# Designing an antibody against a HalOD1 protein

The target is a HalOD1 output domain-containing protein from Haloarculaceae.

Target sequence, whose residues take no prefix: MADEGTVTHAVVSAVARAEGVDPTDVEPPLSESVDTEALERLFRDTRGHVTFEYKEYVVTVSSDGDVALEPLVT

Starting antibody Fv, with heavy (H:) and light (L:) chains each numbered sequentially: VH: QVQLVQSGAEVKKPGASVKVSCKASGYTSIFSPIHWVRQAPGQGLEWMGWISLHRGGTNYTQMFQGRVTMTRDTSISTAYMEVSRLRSDDTAVYYCARQPSIFYFGFDLQVWGKGTTVTVSS VL: QSALTQPPSASGSPGQSVTISCTGTSSDVGGGDSVSWYQQHPGKAPKLMIYEVSKRPSGVPDRFSGSKSGNTASLTVSGLQAEDEADYYCSSGARNFTLVFGGGTKLTVL

The two are predicted to dock like this:
């Protein structure tokens, strides 16, 4: 289900928490790594997940609304 | 609802290893990591690290690097934590814990196992 | 020892309010909204009482509240009840996906 930037907000908020900063201070914007409008609408009525790199992280977004954030380098 | 079921108590000698299991029962998201937290008798909570069930990536606190191995078996929804070269001061209750299955909100550990007591005595 | 500082003890009478502090740095408590509070009764696993500084999980009564100012977070327990006697731990996310706990506060209900 696409929501008005709900997935985008969740990803940026997770990154902000990982970095100890305000979400408005997270740079570069998520839209430089993925098409955020497409991300918001990806899973219509189906189940799945998508995994992509953003900054120093691997981000996974599921159709259930979960956002997982892991370090890109372990 | 969601429960984390841990393996039973262990008694070990110094220099041995211990491997504790943590099985998720009920619905859980494989994208939310399993954390391990220990508590020595009469002491506070000490975060040890986490493992990603989805990707298998781990992150250990610096004190435990080199002695702790976290693994998982996604087919049975189980995480494992192994401590090698045990010392008497590793005597503690070892908890597994995880974040909720909705939006990731950082490190809010909502679901906890009941703990596994590991006693290391010489 | 933990990076977050809590008073070792706190006390109050039934019906009163008690506030427990949790002091960290700009890289943990002060650096975002990742503060949580846990209640632990003897022999039991910790229970999440507050997350994201001030949010309550379902089933936690609204007499438990959280806040922060600068590098110090606070848990306030109002309308103190006997079952609130427990150990309380704060925690905060920190850099590189790490978590840090406070040293714990033993709350006594007089």
């Amino acid at each position: 289900m696409a929501d008005e930037g709900t997935v985008t907000h969740a990803v940026v908020s997770a990154v902000a928490r990982a970095e100890g900063v305000d979400p408005t201070d997270v740079e570069p914007p998520l839209s430089e790594s993925v098409d955020t409008e497409a991300l918001e609408r990806l899973f219509r009525d189906t189940r799945g997940h998508v995994t992509f790199e953003y900054k120093e992280y691997v981000v996974t977004v599921s159709s259930d609304g979960d956002v997982a954030l892991e370090p890109l380098v372990t | 609802q969601v429960q984390l079921v841990q393996s039973g108590a262990e008694v070990k000698k110094p220099g041995a290893s211990v491997k504790v299991s943590c099985k998720a029962s009920g619905y859980t998201s494989i994208f939310s990591p399993i954390h391990w937290v220990r508590q020595a008798p009469g002491q506070g909570l000490e975060w040890m690290g986490w493992i990603s069930l989805h990707r298998g990536g781990t992150n250990y606190t610096q004190m435990f690097q080199g002695r702790v191995t976290m693994t998982r078996d996604t087919s049975i929804s189980t995480a494992y934590m192994e401590v090698s070269r045990l010392r008497s001061d590793d005597t503690a209750v070892y908890y597994c814990a995880r974040q909720p299955s909705i939006f990731y909100f950082g490190f809010d550990l909502q679901v906890w196992g009941k703990g596994t007591t590991v006693t290391v005595s010489s | 020892q933990s990076a977050l500082t809590q008073p070792p003890s706190a006390s109050g009478s039934p019906g009163q309010s008690v506030t427990i502090s949790c002091t960290g740095t700009s890289s943990d408590v002060g650096g975002g909204d990742s503060v949580s509070w846990y209640q632990q009764h003897p022999g039991k696993a910790p229970k999440l009482m507050i997350y994201e500084v001030s949010k309550r999980p379902s089933g936690v009564p609204d007499r438990f509240s959280g806040s922060k100012s600068g590098n110090t977070a606070s848990l306030t327990v109002s309308g103190l009840q006997a079952e609130d006697e427990a150990d309380y731990y704060c925690s905060s996310g920190a850099r590189n996906f790490t978590l840090v706990f406070g040293g714990g506060t033993k709350l006594t209900v007089l």

All structures and binding outcomes here are computer predictions, not measurements.

## 1. L:G31->D

Does L:G31->D make a stronger binder, a weaker one, or neither? The prediction is no real change. The starting design has no reliably modelled binding pose, and the new aspartate in CDR-L1 only grazes G20. The start remains the template, the best design so far.

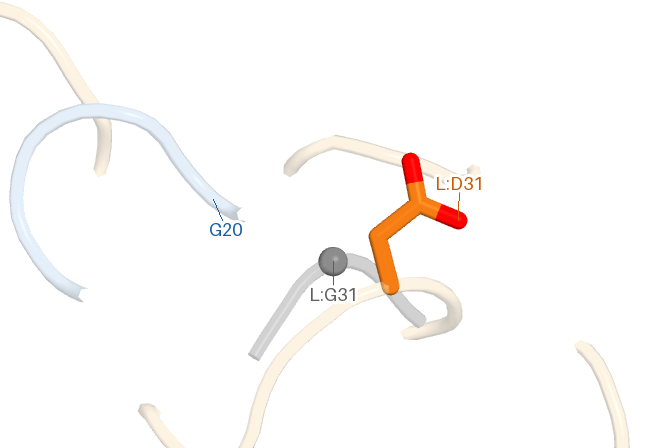
L:G31->D beside G20, with the old side chain gray, the new one orange and the target blue. Here and below, any dashes link polar atoms that lie close in one sampled model; the description keeps to bonds found in a majority of the models.

## 2. H:H54->T/H:R55->L/H:S101->Q

Does the antibody bind better with H:H54->T/H:R55->L/H:S101->Q? No, it is predicted to bind worse. These substitutions in CDR-H2 and CDR-H3 leave the pose uncertain, and none can be singled out as the cause.

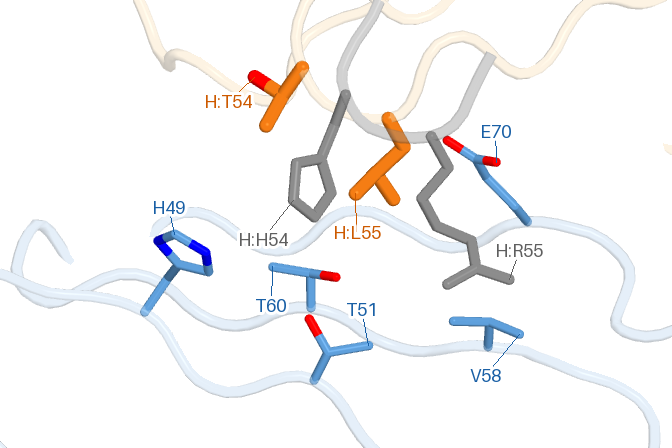
H:R55->L and H:H54->T with H49, T51, V58, T60 and E70.

## 3. H:H54->Y

What's the likely effect of H:H54->Y? Predicted binding stays about the same. One aromatic ring replaces another in CDR-H2, and the antibody still lacks a dependable placement.

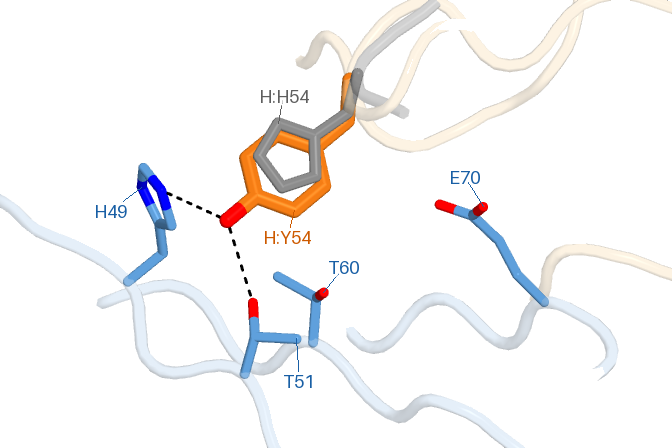
H:H54->Y with H49, T51, T60 and E70.

## 4. H:F31->W

Is binding worse or better with H:F31->W? Worse, by prediction. Tryptophan puts a bulkier ring in CDR-H1, but neither pose is certain enough to show whether bulk is the problem.

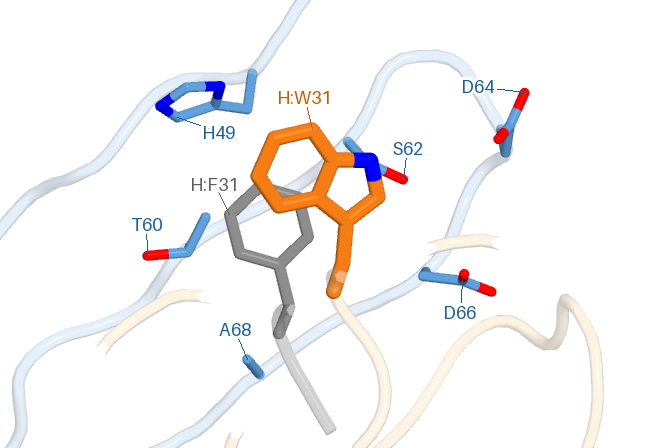
H:F31->W with H49, T60, S62, D64, D66 and A68.

## 5. L:F97->Y

How does L:F97->Y affect binding strength? Computed strength decreases. The CDR-L3 ring gains a hydroxyl, which can be costly to bury, though there are no trustworthy contacts to test that idea. The template is still the starting design.

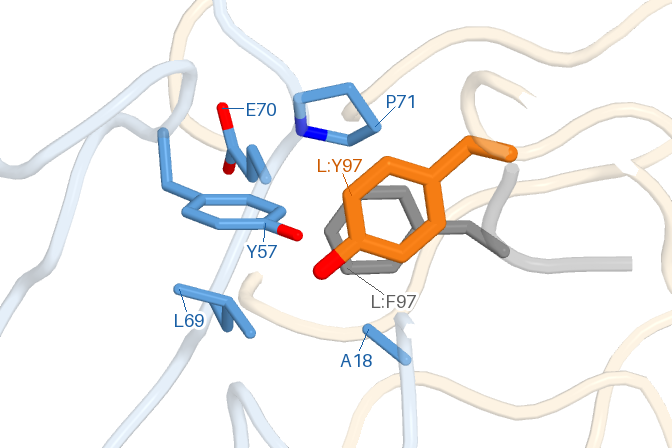
L:F97->Y with A18, Y57, L69, E70 and P71.

## 6. L:A94->V

Stronger, weaker or unchanged: where does L:A94->V fall? Modelled binding is essentially unchanged. A somewhat larger nonpolar side chain in CDR-L3 leaves the pose unresolved, and it is not kept.

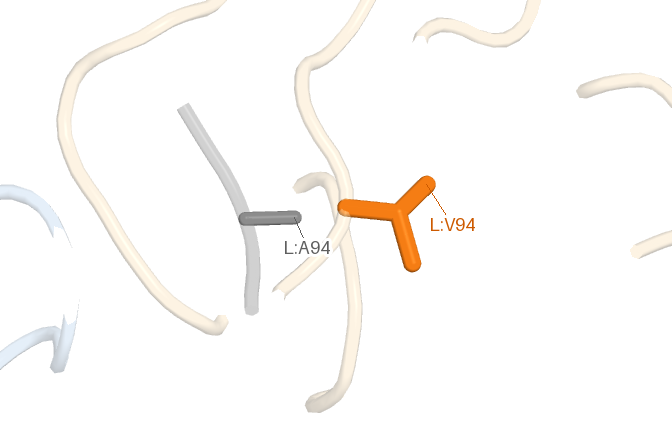
L:A94->V, with no target residue near enough to draw.

## 7. H:R55->N/H:Y104->M

Does H:R55->N/H:Y104->M improve binding? No, the prediction is worse. CDR-H2 loses a positive charge and CDR-H3 an aromatic ring, with no reliable pose to interpret. Trial 2 also removes H:R55 and loses ground, so the arginine may matter, but neither trial isolates it.

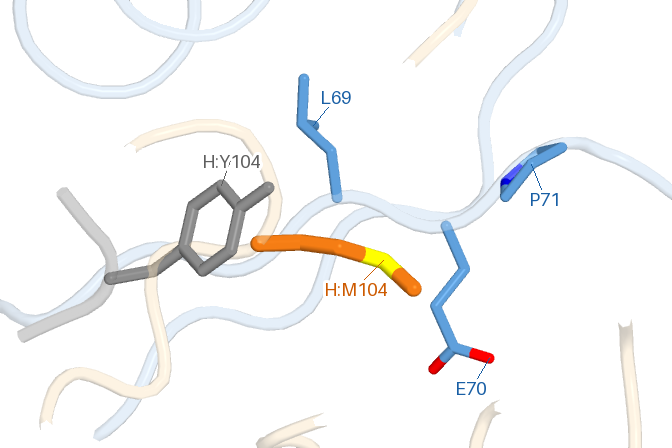
H:Y104->M with L69, E70 and P71, the old binder overlaid on the new pose.

## 8. H:G57->L/L:A94->G

What should we expect from H:G57->L/L:A94->G? A predicted gain in binding. The antibody now takes a defined pose, with H:L57 in CDR-H2 resting against P71 and T74. L:G94 makes no lasting contact with the target.

Leucine offers nonpolar surface to a proline ring and a threonine methyl, which glycine cannot do. That is a plausible source of the gain, although a more flexible CDR-L3 could also contribute. Both substitutions enter the template.

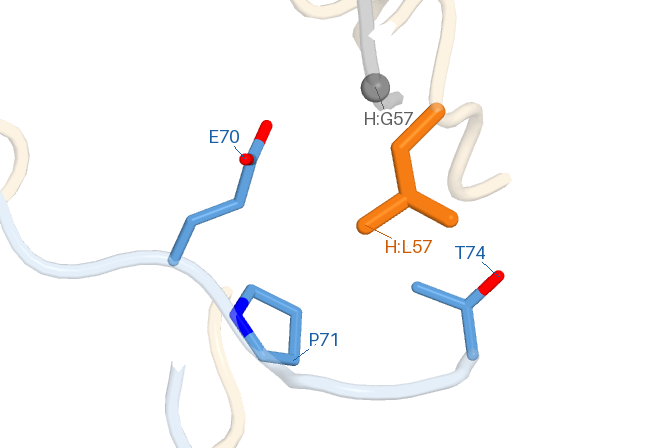
H:G57->L with E70, P71 and T74.

## 9. L:G32->F

Does L:G32->F leave binding worse or better? Better, as modelled. The glycine in CDR-L1 only brushes R17, whereas phenylalanine lies against E19 and G20, where a target helix gives way to a loop. Elsewhere, H:F105 picks up contact with A18.

Because G20 has no side chain, it probably leaves exposed backbone for a flat ring to cover. The substitution is carried forward.

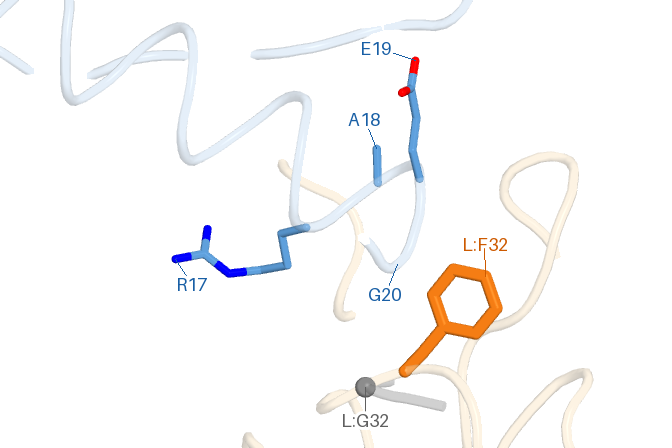
L:G32->F with R17, A18, E19 and G20.

## 10. H:P33->F

What does H:P33->F do to binding strength? Predicted strength falls sharply. The CDR-H1 proline has no consistent target contact, and the phenylalanine reaches E70. Meanwhile, H:Y104 gains contact with A14 and H:F105 loses A18.

The large ring may disturb this version of CDR-H3, but the contacts alone don't explain so big a loss. The template stays as it is.

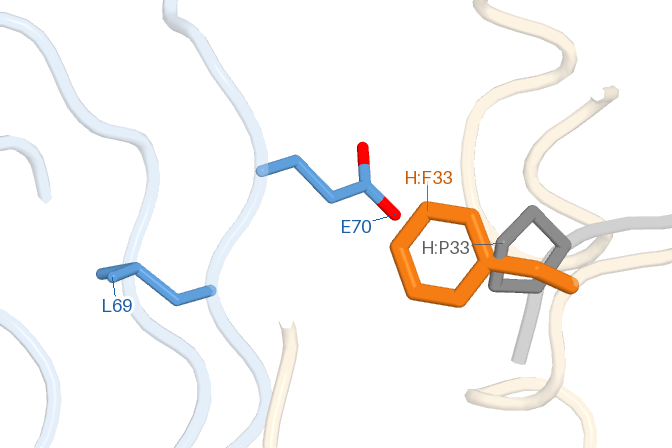
H:P33->F with L69 and E70.

## 11. H:L57->Q

Is the binder stronger, weaker or the same with H:L57->Q? Much weaker, by prediction. Glutamine trades leucine's packing against P71 and T74 for a hydrogen bond to the P71 backbone. Its neighbours suffer too: H:R55 loses its hydrogen bonds to the backbone of P71 and L72, and the H:T58 backbone loses its bond to T74.

Leucine's nonpolar fit seems to hold CDR-H2 where those bonds can form. The template keeps it.

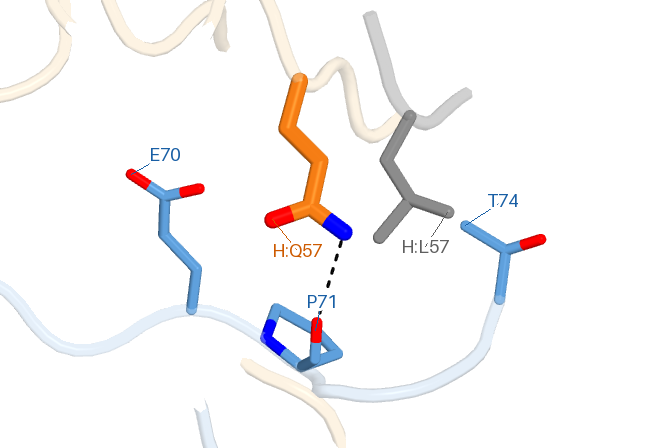
H:L57->Q with E70, P71 and T74.

## 12. H:H54->L/H:G106->P

Is the target bound more tightly with H:H54->L/H:G106->P? Yes, computed binding improves. H:H54 only skims T51, T60 and E70, while leucine settles against E70. In CDR-H3, proline meets R17 where glycine has no stable contact.

Glutamate and arginine both have hydrocarbon stems that nonpolar groups can lean on, and proline may also stiffen the loop. Either substitution could be responsible, and both join the template.

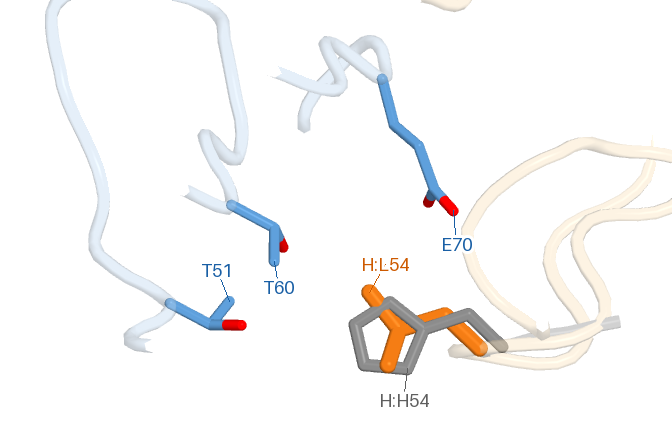
H:H54->L with T51, T60 and E70.

## 13. H:P33->F/H:I102->P/H:Y104->T

What's the likely result of H:P33->F/H:I102->P/H:Y104->T? A gain in predicted binding. H:F33 again reaches E70, which the proline does not. H:P102 sits against D66 and A68, where isoleucine meets D66 and V67. H:T104 gives up tyrosine's packing on L69 for glancing contact with A14, V67, A68 and L69. L:F97 also gains contact with E70.

The phenylalanine that is so costly in trial 10 is now part of an improvement. Perhaps the smaller CDR-H3 residues make room for it, though their separate roles are untested. All three are kept.

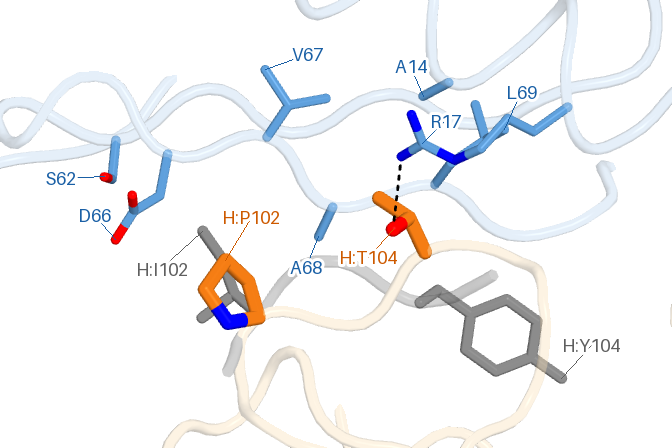
H:I102->P and H:Y104->T with A14, R17, S62, D66, V67, A68 and L69.

## 14. L:F97->L

Is binding better or worse with L:F97->L? Far worse, as computed. In the template, L:F97 nestles among A18, Y57, L69, E70 and P71, a largely nonpolar patch spanning helix and strands. With leucine, the antibody can no longer be placed reliably.

Being hydrophobic is apparently not enough here, and the ring's size and flat shape probably matter. Phenylalanine stays.

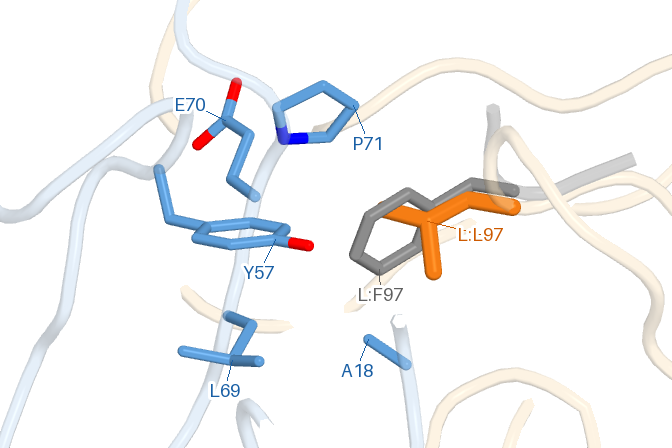
L:F97->L with A18, Y57, L69, E70 and P71.

## 15. H:S32->L

What impact does H:S32->L have on binding strength? Modelled strength increases. Neither residue at this CDR-H1 position makes steady contact with the target. However, H:F103 gains packing against T60, S62 and V67 while losing its backbone hydrogen bond with L69, and H:F105 leaves A18.

The benefit looks indirect, perhaps from loop repacking that lays H:F103 across the target's strands. Leucine joins the template.

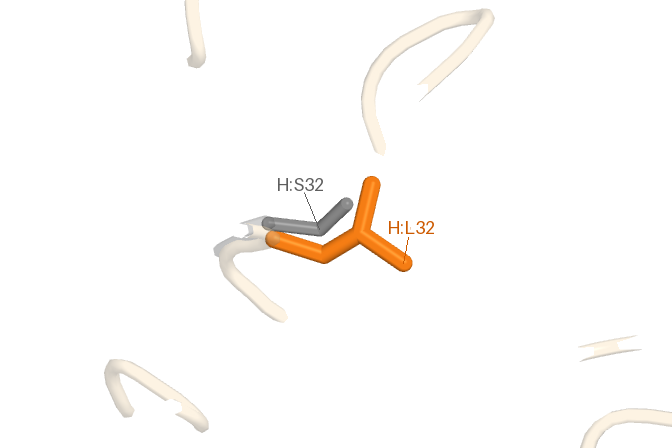
H:S32->L, with no target residue close enough to show.

## 16. H:F31->I/L:G31->R/L:F97->Y

Does H:F31->I/L:G31->R/L:F97->Y strengthen binding, weaken it or leave it alone? It is predicted to weaken it greatly. H:I31 keeps T60 but exchanges H49 for A68. L:R31 hydrogen-bonds to the E19 backbone, where glycine only grazes G20. L:Y97 retains Y57 and P71 but loses A18, L69 and E70.

The pose shifts as well. H:I30 gains H49 and H:F105 gains A18 and L69, but H:F103 comes away from T60, S62 and D66. Tyrosine is a reasonable suspect, since it hurts alone in trial 5, but its share of this loss is unknown. None of the three is kept.

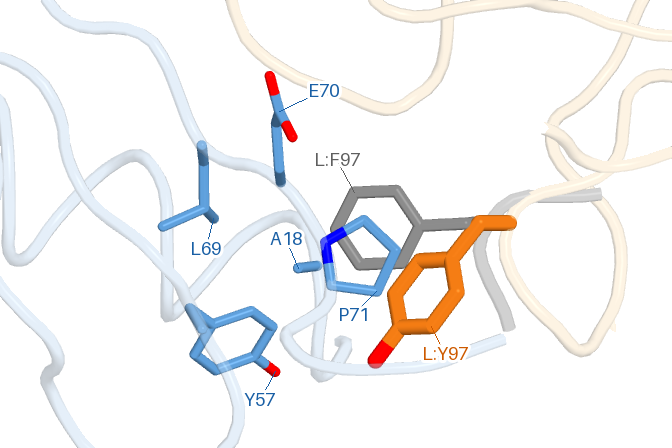
L:F97->Y with A18, Y57, L69, E70 and P71.

## 17. H:L53->P

Does the antibody bind better with H:L53->P? No, it is expected to bind worse. Neither residue engages the target steadily, yet H:F103 loses T60 and L:S34 loses its hydrogen bond to R17. Proline's constrained backbone may reshape CDR-H2 and unsettle distant contacts, and the template keeps leucine.

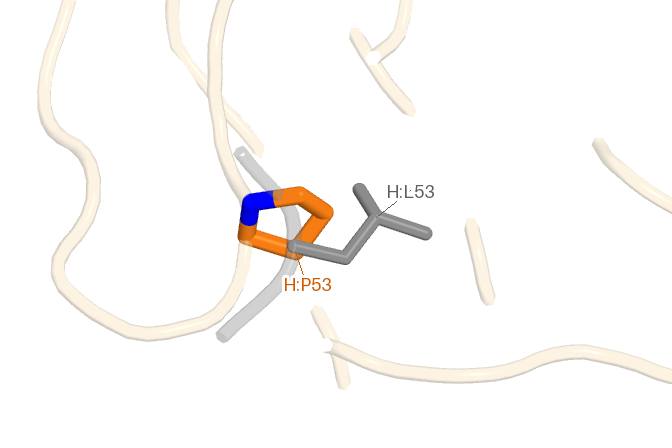
H:L53->P, with no target residue within drawing range.

## The resulting design

The best design overall comes from trial 15 and combines the substitutions of trials 8, 9, 12, 13 and 15. It is predicted to bind far better than the start, with a confidently modelled interface.

Its sequence: VH: QVQLVQSGAEVKKPGASVKVSCKASGYTSIFLFIHWVRQAPGQGLEWMGWISLLRGLTNYTQMFQGRVTMTRDTSISTAYMEVSRLRSDDTAVYYCARQPSPFTFPFDLQVWGKGTTVTVSS VL: QSALTQPPSASGSPGQSVTISCTGTSSDVGGFDSVSWYQQHPGKAPKLMIYEVSKRPSGVPDRFSGSKSGNTASLTVSGLQAEDEADYYCSSGGRNFTLVFGGGTKLTVL

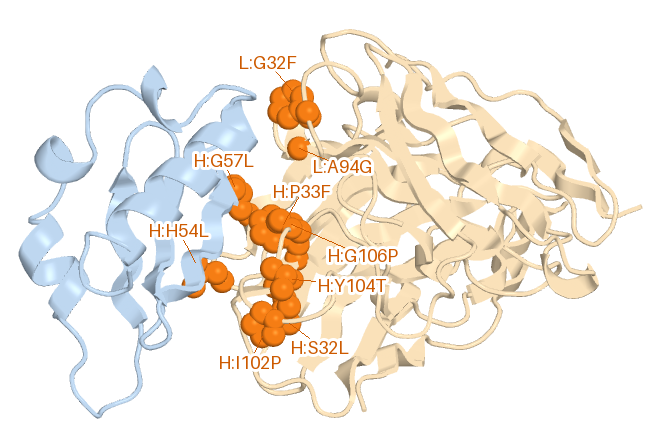
The final complex, with the target pale blue, the binder pale orange and side chains that differ from the start as orange spheres.

## What this target wants

The predictions favor a firm hold on the stretch from L69 to T74. Phenylalanine at L:97 covers the patch around A18, Y57, L69 and P71, while nonpolar H:L57 and H:W50 lie against P71 and T74. E70 takes packing from H:F33, a hydrogen bond from H:S52 and a salt bridge from H:R55, which also bonds to the backbone of P71 and L72. H:T58 and H:N59 add contacts with T74.

Elsewhere, they favor aromatic rings. H:F31 meets H49 and T60, and H:F103 spreads over T60, S62 and D66 to A68. At the helix end, L:F32 covers E19 and G20, while R17 receives packing from H:F105 and a hydrogen bond from L:S34.

They disfavor leucine or tyrosine at L:97, glutamine at H:57, proline at H:53 and, at least in the starting design, tryptophan at H:31. Context matters too: phenylalanine at H:33 is favored only in a design with a remodelled CDR-H3, and leucine at H:32 helps without any steady contact of its own.